The target is the RNA-binding protein Hfq.

Target sequence: MSKGQSLQDPFLNTLRKEKIPVSIYLVNGIKLQGQIDSFDQFVVLLKNSVSQMVYKHAISTIVPAKTVKLPQADDAAG

Starting nanobody, numbered sequentially rather than by an antibody scheme: QVQLQESGGGLVQAGDSLRLSCTTSGSTSSIIVTGWFRQAPGEEREFGASISRGGITVYADSVKGRFTISRDNAKNTVYLQMNSLKAEDTAVYYCAAVTIDVVSGAKDFSYWGQGTQVTVSS

Predicted structure:
Amino acid sequence: MSKGQSLQDPFLNTLRKEKIPVSIYLVNGIKLQGQIDSFDQFVVLLKNSVSQMVYKHAISTIVPAKTVKLPQADDAAG
Amino acid sequence: QVQLQESGGGLVQAGDSLRLSCTTSGSTSSIIVTGWFRQAPGEEREFGASISRGGITVYADSVKGRFTISRDNAKNTVYLQMNSLKAEDTAVYYCAAVTIDVVSGAKDFSYWGQGTQVTVSS
């Protein structure tokens, strides 16, 4: 029985499945760009020319390159 | 408080395999990522591989295909399986952890082990 609550995040899952390019803004003002490859409860794996783990706690905003239609309310924005 | 202890280092021949272990203790439920870094004499510390609590892995290009990171949650241990070792893999290998209270966003590791020497002779 799976307890993967991060796999139930419809916003991140849509971005991952549809390979929508994103900008991730960190709380310290750094901007990262790429596609979401995978995620769990605490991290997002962001892929461009390299792969890097981005810690969800330190994300301010995720901005998709195009409009994402969700069945639920949007994630918090800065 | 998180403590990390590396083991499994030693002297091997080029082409050999070696498995490093990183045993964690203390507030282990706070760890969100565990990774392996290495540092050769006179070099900067280099990222090798990392694994998240959910099993997501990342490898540096220099070790991809040769090294495999894995975890055994029952033993609070993260492993680095190193195959096809080369002389340039000679370094002190450090285990490191990121905890849930990290604020820097990416690639910053808060807790470090003391290191284990791996020496690969020709």

All structures and effects on binding described here are computer predictions, not laboratory measurements.

## Positions 100 and 102

What happens with phenylalanine in place of the binder's Ile100 and isoleucine in place of Val102, CDR3 residues that rest on Hfq's Phe42 and Tyr55, respectively?

The variant ranks about level with the starting design, which remains the baseline. Phe100 still meets Hfq's Phe42, while Ile102 trades its packing for a backbone hydrogen bond to Hfq's His57. The binder's Asp108 gains one to Hfq's Tyr55, so gains and losses may cancel.

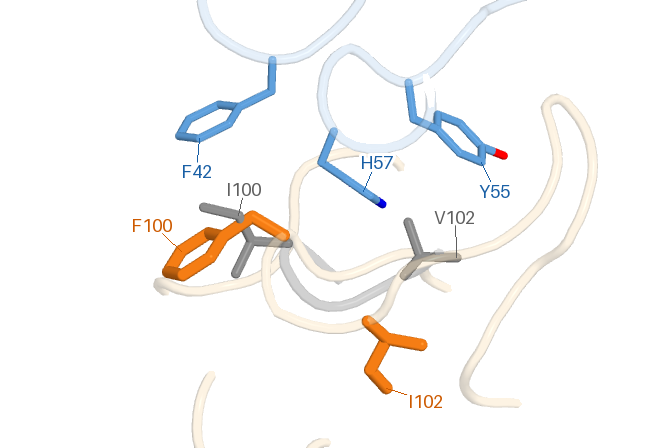
Phenylalanine in place of Ile100 and isoleucine in place of Val102, with old side chains gray, new ones orange, and Hfq's Phe42, Tyr55 and His57 blue. These views use one predicted model apiece and draw its polar contacts as dashes; the text follows the consensus of the predictions, so the two can differ.

## Positions 53 and 98

The binder's Arg53 lies against Hfq's Phe42, and its Val98 against Hfq's Tyr55. How does it fare with leucine in place of Arg53 and glycine in place of Val98?

It ranks far lower, and no reliable bound structure emerges. Glycine removes a packing side chain and may loosen CDR3, but either mutation could be responsible.

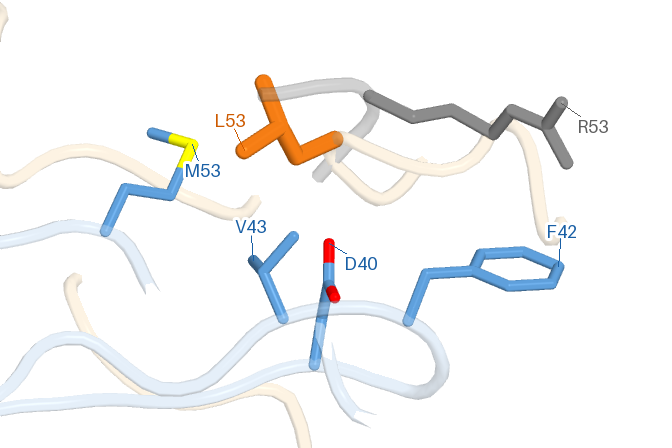
Leucine in place of Arg53, near Hfq's Asp40 and Phe42.

## Leucine at 55

Gly55, in the binder's CDR2, only grazes Hfq's Asp40. Does leucine in its place matter?

The mutation is predicted to be harmless, and the baseline stands. Leu55 remains at the fringe of the interface, probably with little to grip. The binder's Val102 comes off Hfq's Tyr55 at no evident cost.

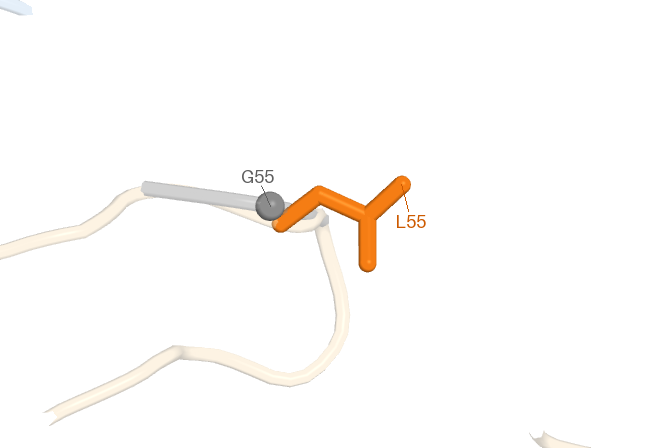
Leucine in place of Gly55, with no Hfq residue close enough to show.

## Positions 51 and 54

The binder's Ile51 brushes Hfq's Met53, and its Gly54 makes a backbone hydrogen bond to Hfq's Asp40. What about threonine in place of Ile51 and lysine in place of Gly54?

Predicted binding is greatly reduced, and the binder's placement becomes uncertain. Lysine might seem a natural partner for aspartate, but this turn may need glycine's small size and flexibility. The threonine could also contribute.

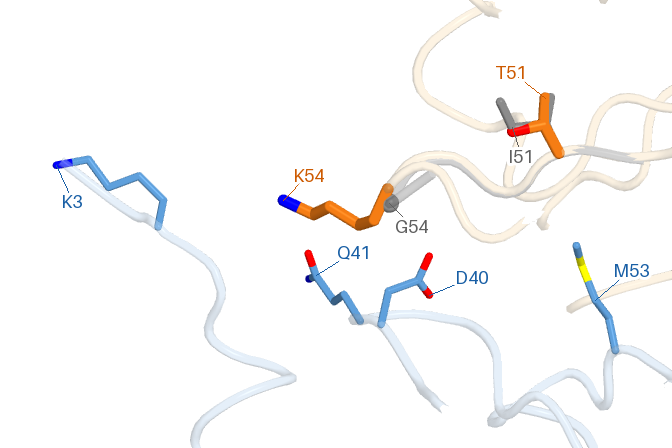
Lysine in place of Gly54 and threonine in place of Ile51, overlaid on the baseline pose near Hfq's Asp40, Gln41 and Met53.

## Positions 58 and 100

What comes of leucine in place of both Val58 and Ile100? The binder's valine touches Hfq's Ser51 and Met53, and its isoleucine touches Hfq's Phe42.

This variant ranks higher and becomes the baseline. Leu58 keeps the old contacts and extends to Hfq's Gln52. Leu100 stays on Hfq's Phe42 and adds a backbone hydrogen bond to His57. Either the longer reach or the new bond could explain the gain.

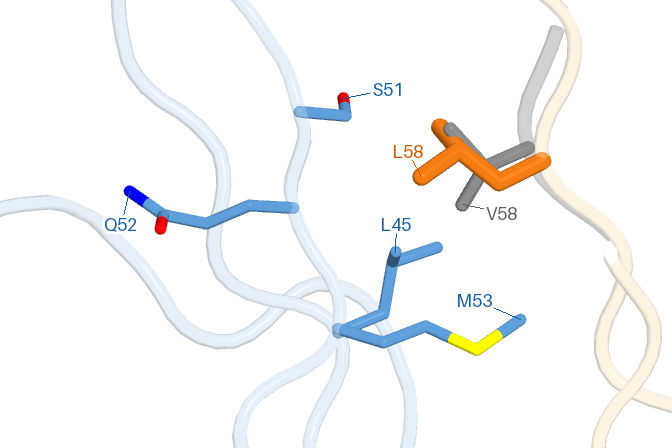
Leucine in place of Val58, beside Hfq's Leu45, Ser51, Gln52 and Met53.

## Positions 98 and 106

The binder's Val98 sits on Hfq's Tyr55, while its Ala106 skims Hfq's Gln52, Met53 and Tyr55. How do tyrosine in place of Val98 and phenylalanine in place of Ala106 perform?

Together they are predicted to be very harmful. Tyr98 packs against Hfq's Tyr55 and His57, hydrogen-bonding to the latter, and Phe106 reaches Hfq's Val27, Asn28 and Ala58. However, the binder's Ser52 leaves Hfq's Val43, and its Val102 loses a backbone hydrogen bond to Hfq's His57. The rings may win their contacts by disturbing the wider fit.

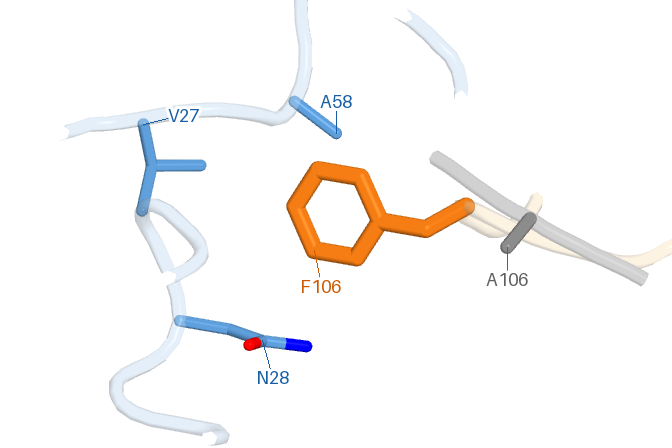
Phenylalanine in place of Ala106 near Hfq's Val27, Asn28 and Ala58, with the old binder overlaid on the new pose.

## Asparagine at 100

The binder's Leu100 touches Hfq's Phe42 and has a backbone hydrogen bond to His57. What does polar asparagine do in its place?

Predicted binding is improved, and the mutation joins the baseline. Asn100 keeps the bond but gives up the packing. Meanwhile, the binder's Ile56 and Leu58 pick up Hfq's Val43 and Leu45, respectively. Hydrophobic contact at position 100 seems dispensable, and releasing it may let CDR2 settle closer.

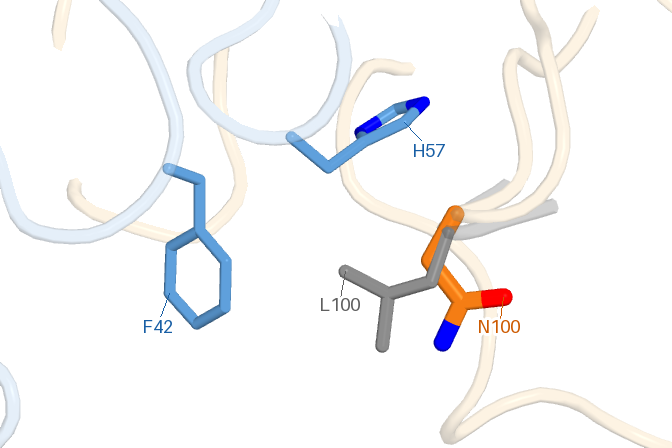
Asparagine in place of Leu100, with Hfq's Phe42 and His57.

## Positions 32 and 106

In CDR1, Ile32 leans on Hfq's Phe42 and Tyr55, whereas CDR3's Ala106 has only glancing contacts. What follows from leucine in place of Ile32 and proline in place of Ala106?

The pair ranks much lower. Leu32 adds Hfq's His57 to its partners, but Pro106 makes no lasting contact. Hfq's Tyr55 loses both its packing with the binder's Val102 and its backbone hydrogen bond with Gly105. Proline may distort that stretch of CDR3, though its effect is not isolated.

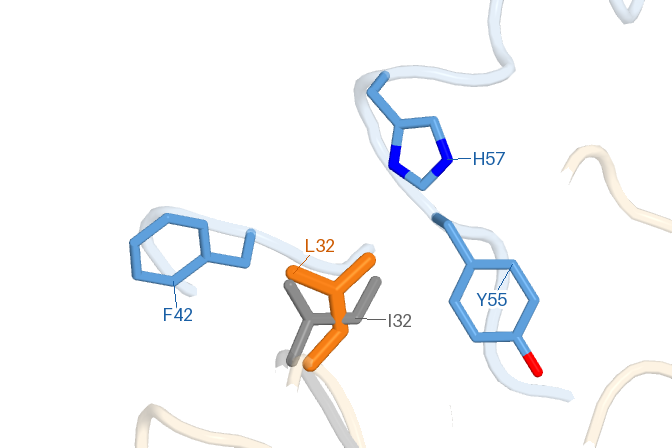
Leucine in place of Ile32, beside Hfq's Phe42, Tyr55 and His57.

## Positions 50 and 107

The binder's Ser50 contacts Hfq's Met53, and its Lys107 forms a backbone hydrogen bond to Hfq's Tyr55. What is the effect of alanine in place of Ser50 and glycine in place of Lys107?

The combination is predicted to be helpful, and both mutations enter the baseline. Both contacts persist, although the binder's Ser104 loses a backbone hydrogen bond to Hfq's Asn28. Alanine may suit the greasy methionine, and glycine may relax the loop, but the contacts alone do not explain the gain.

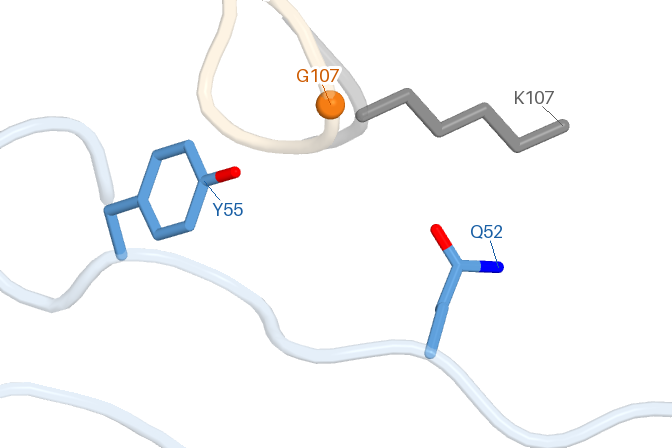
Glycine in place of Lys107, near Hfq's Gln52 and Tyr55.

## Tyrosine at 56

The binder's Ile56 nestles among Hfq's Ser38, Phe39, Asp40, Val43 and Leu45. How does tyrosine do in its place?

Predicted binding is sharply reduced. Of those partners, Tyr56 retains only Ser38 and Leu45, and the binder's Leu58 slips off Hfq's Gln52. A long, flat ring probably cannot sit where the compact, branched isoleucine does.

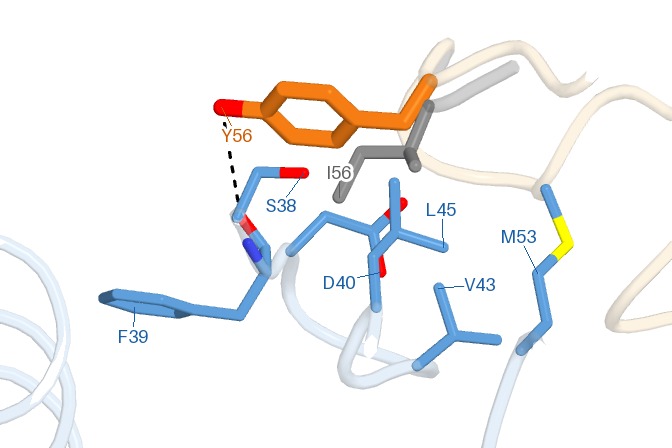
Tyrosine in place of Ile56, among Hfq's Ser38, Phe39, Asp40, Val43 and Leu45.

## Arginine at 52

What about arginine in place of the binder's Ser52, which hydrogen-bonds to Hfq's Asp40 and touches Val43?

The variant ranks far below the baseline, with no dependable docked arrangement. Arginine can pair with aspartate in principle, but there is probably too little room for it here.

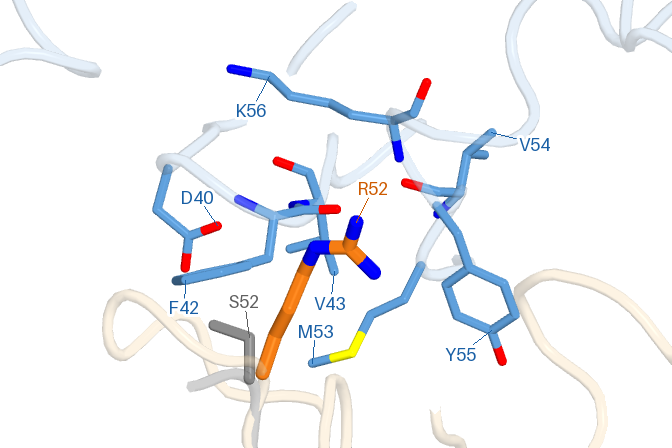
Arginine in place of Ser52, overlaid on the baseline pose near Hfq's Asp40, Val43 and Met53.

## Proline at 53

How does the binder respond to proline in place of Arg53, which rests against Hfq's Phe42?

This mutation is predicted to be very harmful. Yet Pro53 keeps that contact, the binder's Ile56 gains Hfq's Met53, and its Ser104 recovers the bond to Hfq's Asn28. The contacts do not account for the drop, which might reflect backbone strain or the lost charge.

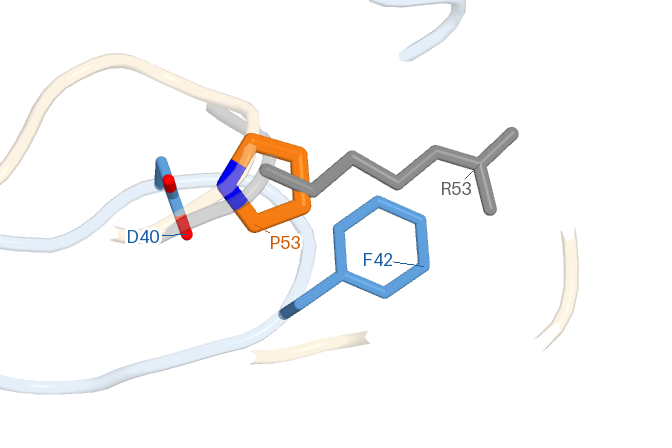
Proline in place of Arg53, beside Hfq's Asp40 and Phe42.

## Positions 54 and 107

The binder's Gly54 and Gly107 make backbone hydrogen bonds to Hfq's Asp40 and Tyr55, respectively. What happens with leucine in place of each?

Predicted binding is severely reduced, and the complex cannot be modelled with confidence. As with lysine earlier, a side chain at position 54 may crowd the turn, but neither variant changes that position alone.

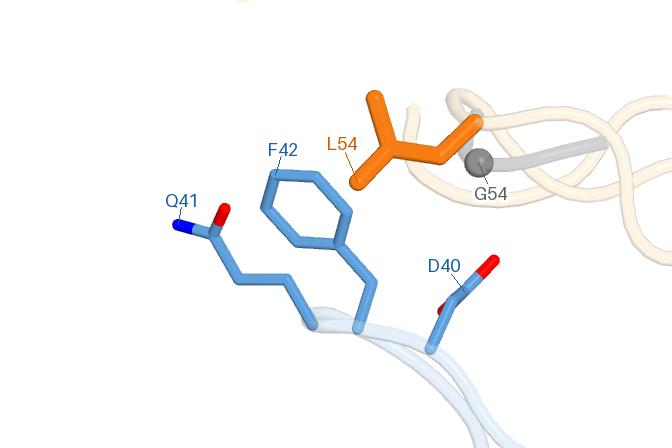
Leucine in place of Gly54, near Hfq's Asp40, Gln41 and Phe42.

## Leucine at 99

The binder's Thr99 hardly reaches Hfq's His57. Does leucine in its place make a difference?

The variant ranks lower. Leu99 is just as marginal a contact, so the interface offers no clear explanation. Threonine may help support the shape of CDR3.

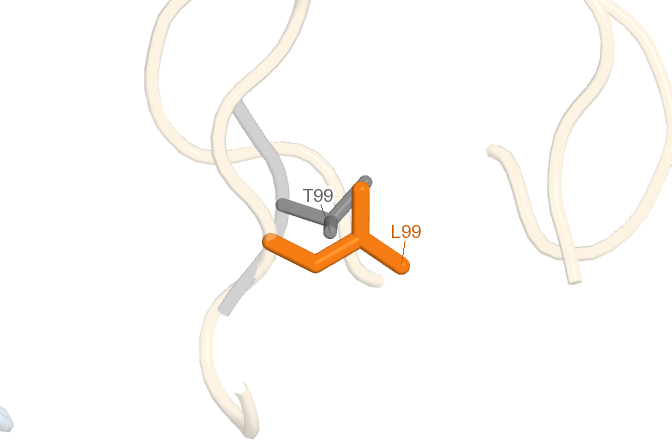
Leucine in place of Thr99, with no Hfq residue near enough to draw.

## Phenylalanine at 55

What does phenylalanine do in place of the binder's Gly55, which lightly brushes Hfq's Asp40?

Predicted binding is essentially unchanged, so the baseline keeps glycine. Phe55 makes the same faint contact. Like leucine before it, it probably points away from the target.

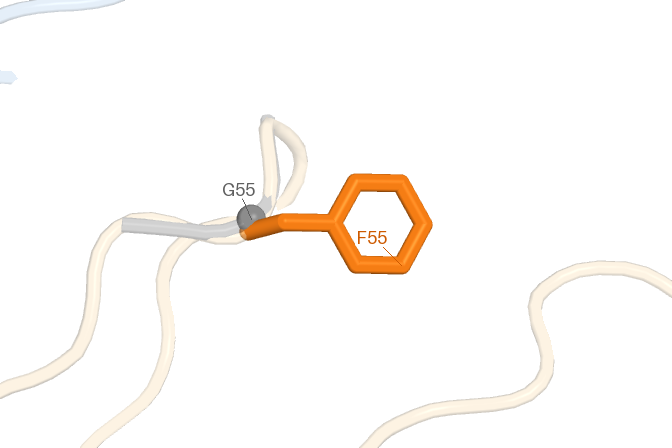
Phenylalanine in place of Gly55, with no Hfq residue within drawing range.

## Asparagine at 52

How does asparagine fare in place of Ser52, the binder residue that hydrogen-bonds to Hfq's Asp40 and lies against Val43?

It ranks much lower and yields no trustworthy pose. Asparagine can form hydrogen bonds too, so the result suggests that serine's size and geometry matter as well as its polarity.

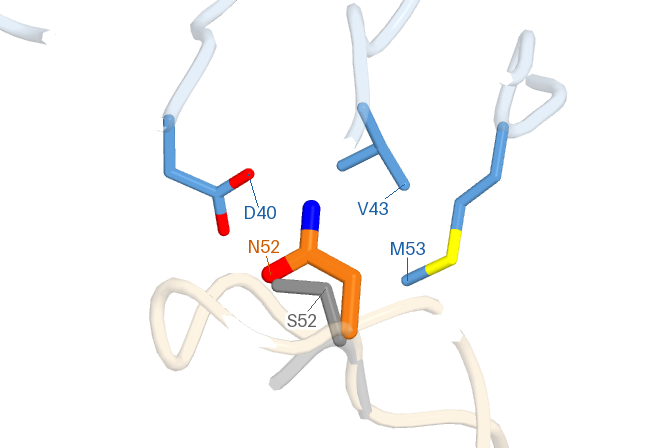
Asparagine in place of Ser52, overlaid on the baseline pose beside Hfq's Asp40, Val43 and Met53.

## Positions 52 and 105

The binder's Ser52 bonds to Hfq's Asp40, and its Gly105 pairs backbone to backbone with Hfq's Tyr55. What results from alanine in place of Ser52 and tyrosine in place of Gly105?

The pair is predicted to be strongly harmful. Ala52 still touches Hfq's Val43 but lacks the hydroxyl to bond with Asp40. Tyr105 keeps the backbone pairing and adds Hfq's Val27, Asn28 and Ala58, while other contacts shift and the binder's Asn100 loses its bond to Hfq's His57. The missing hydroxyl, the rearranged CDR3 or both may be responsible.

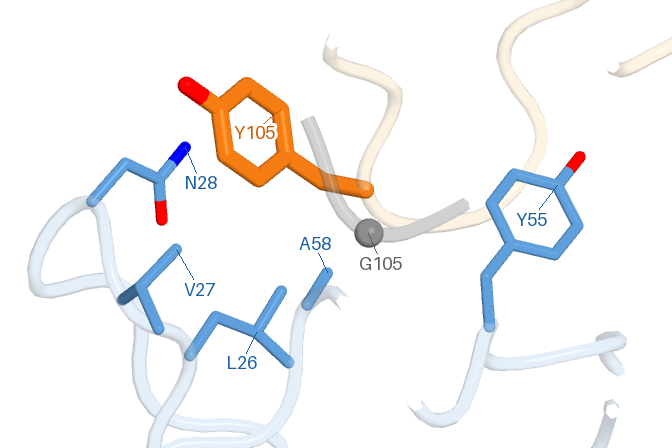
Tyrosine in place of Gly105, near Hfq's Val27, Asn28, Tyr55 and Ala58.

## Positions 56 and 107

The binder's Ile56 covers Hfq's Ser38, Phe39, Asp40, Val43 and Leu45, and its Gly107 bonds to Hfq's Tyr55. What about valine in place of Ile56 and leucine in place of Gly107?

Predicted binding is greatly reduced. Val56 no longer reaches Hfq's Ser38, and backbone bonding to Asp40 moves from the binder's Gly54 to Gly55 and Val56. Leu107 keeps its backbone bond, but the binder's Val102 leaves Hfq's Tyr55. Both loops seem to shift, and either mutation could be the cause.

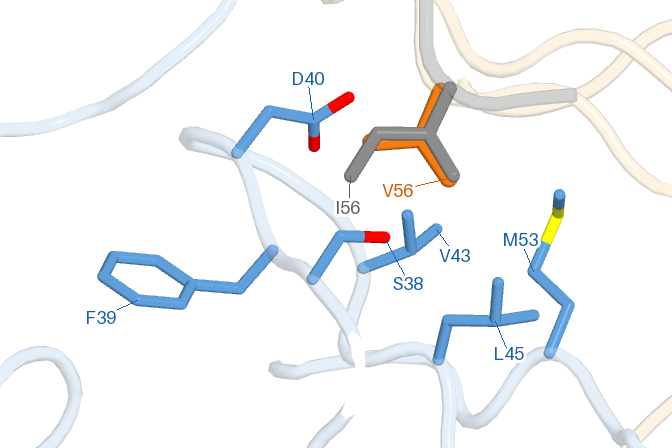
Valine in place of Ile56, among Hfq's Ser38, Phe39, Asp40, Val43 and Leu45.

## What Hfq wants from a binder

The best design carries alanine in place of Ser50, leucine in place of Val58, asparagine in place of Ile100 and glycine in place of Lys107. It ranks far higher than the start, and its interface is predicted with confidence.

Final sequence: QVQLQESGGGLVQAGDSLRLSCTTSGSTSSIIVTGWFRQAPGEEREFGAAISRGGITLYADSVKGRFTISRDNAKNTVYLQMNSLKAEDTAVYYCAAVTNDVVSGAGDFSYWGQGTQVTVSS

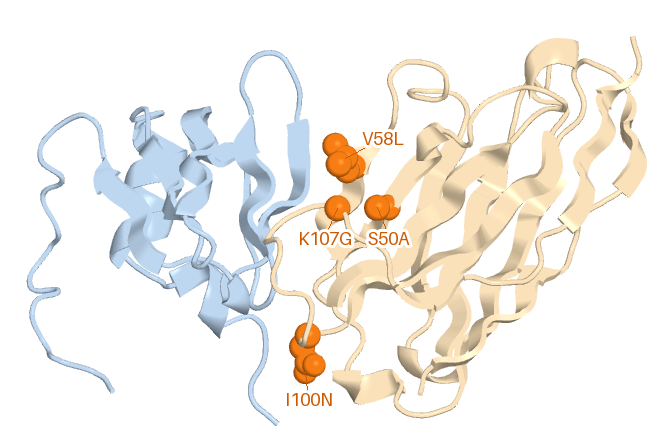
The final complex, with Hfq pale blue, the binder pale orange and side chains that differ from the start as orange spheres.

The predictions favor a closely fitted CDR2 around Hfq's Asp40, Val43 and Leu45. On the binder, that means a small hydrogen-bonding serine at 52, arginine retained at 53, probably glycine at 54, and a branched isoleucine at 56. Ala50 and Leu58 supply nonpolar contact with Hfq's Met53, though each arrives alongside another mutation.

Hfq's Tyr55 anchors the other side, meeting modest hydrophobic side chains at binder positions 32, 33, 98 and 102 and backbone hydrogen bonds from Gly105 and Gly107. At binder position 100, asparagine is preferred to leucine and preserves the backbone bond to Hfq's His57.

Binder position 55 accepts bulk without benefit. The predictions disfavor larger residues at 52, proline at 53, tyrosine at 56 and leucine at 99. Paired mutations also argue, less directly, against bulk at 54, 98 and 105 through 107. Overall, the favored binder preserves its snug packing and hydrogen bonds, since variants that add contacts with large side chains often rank lower.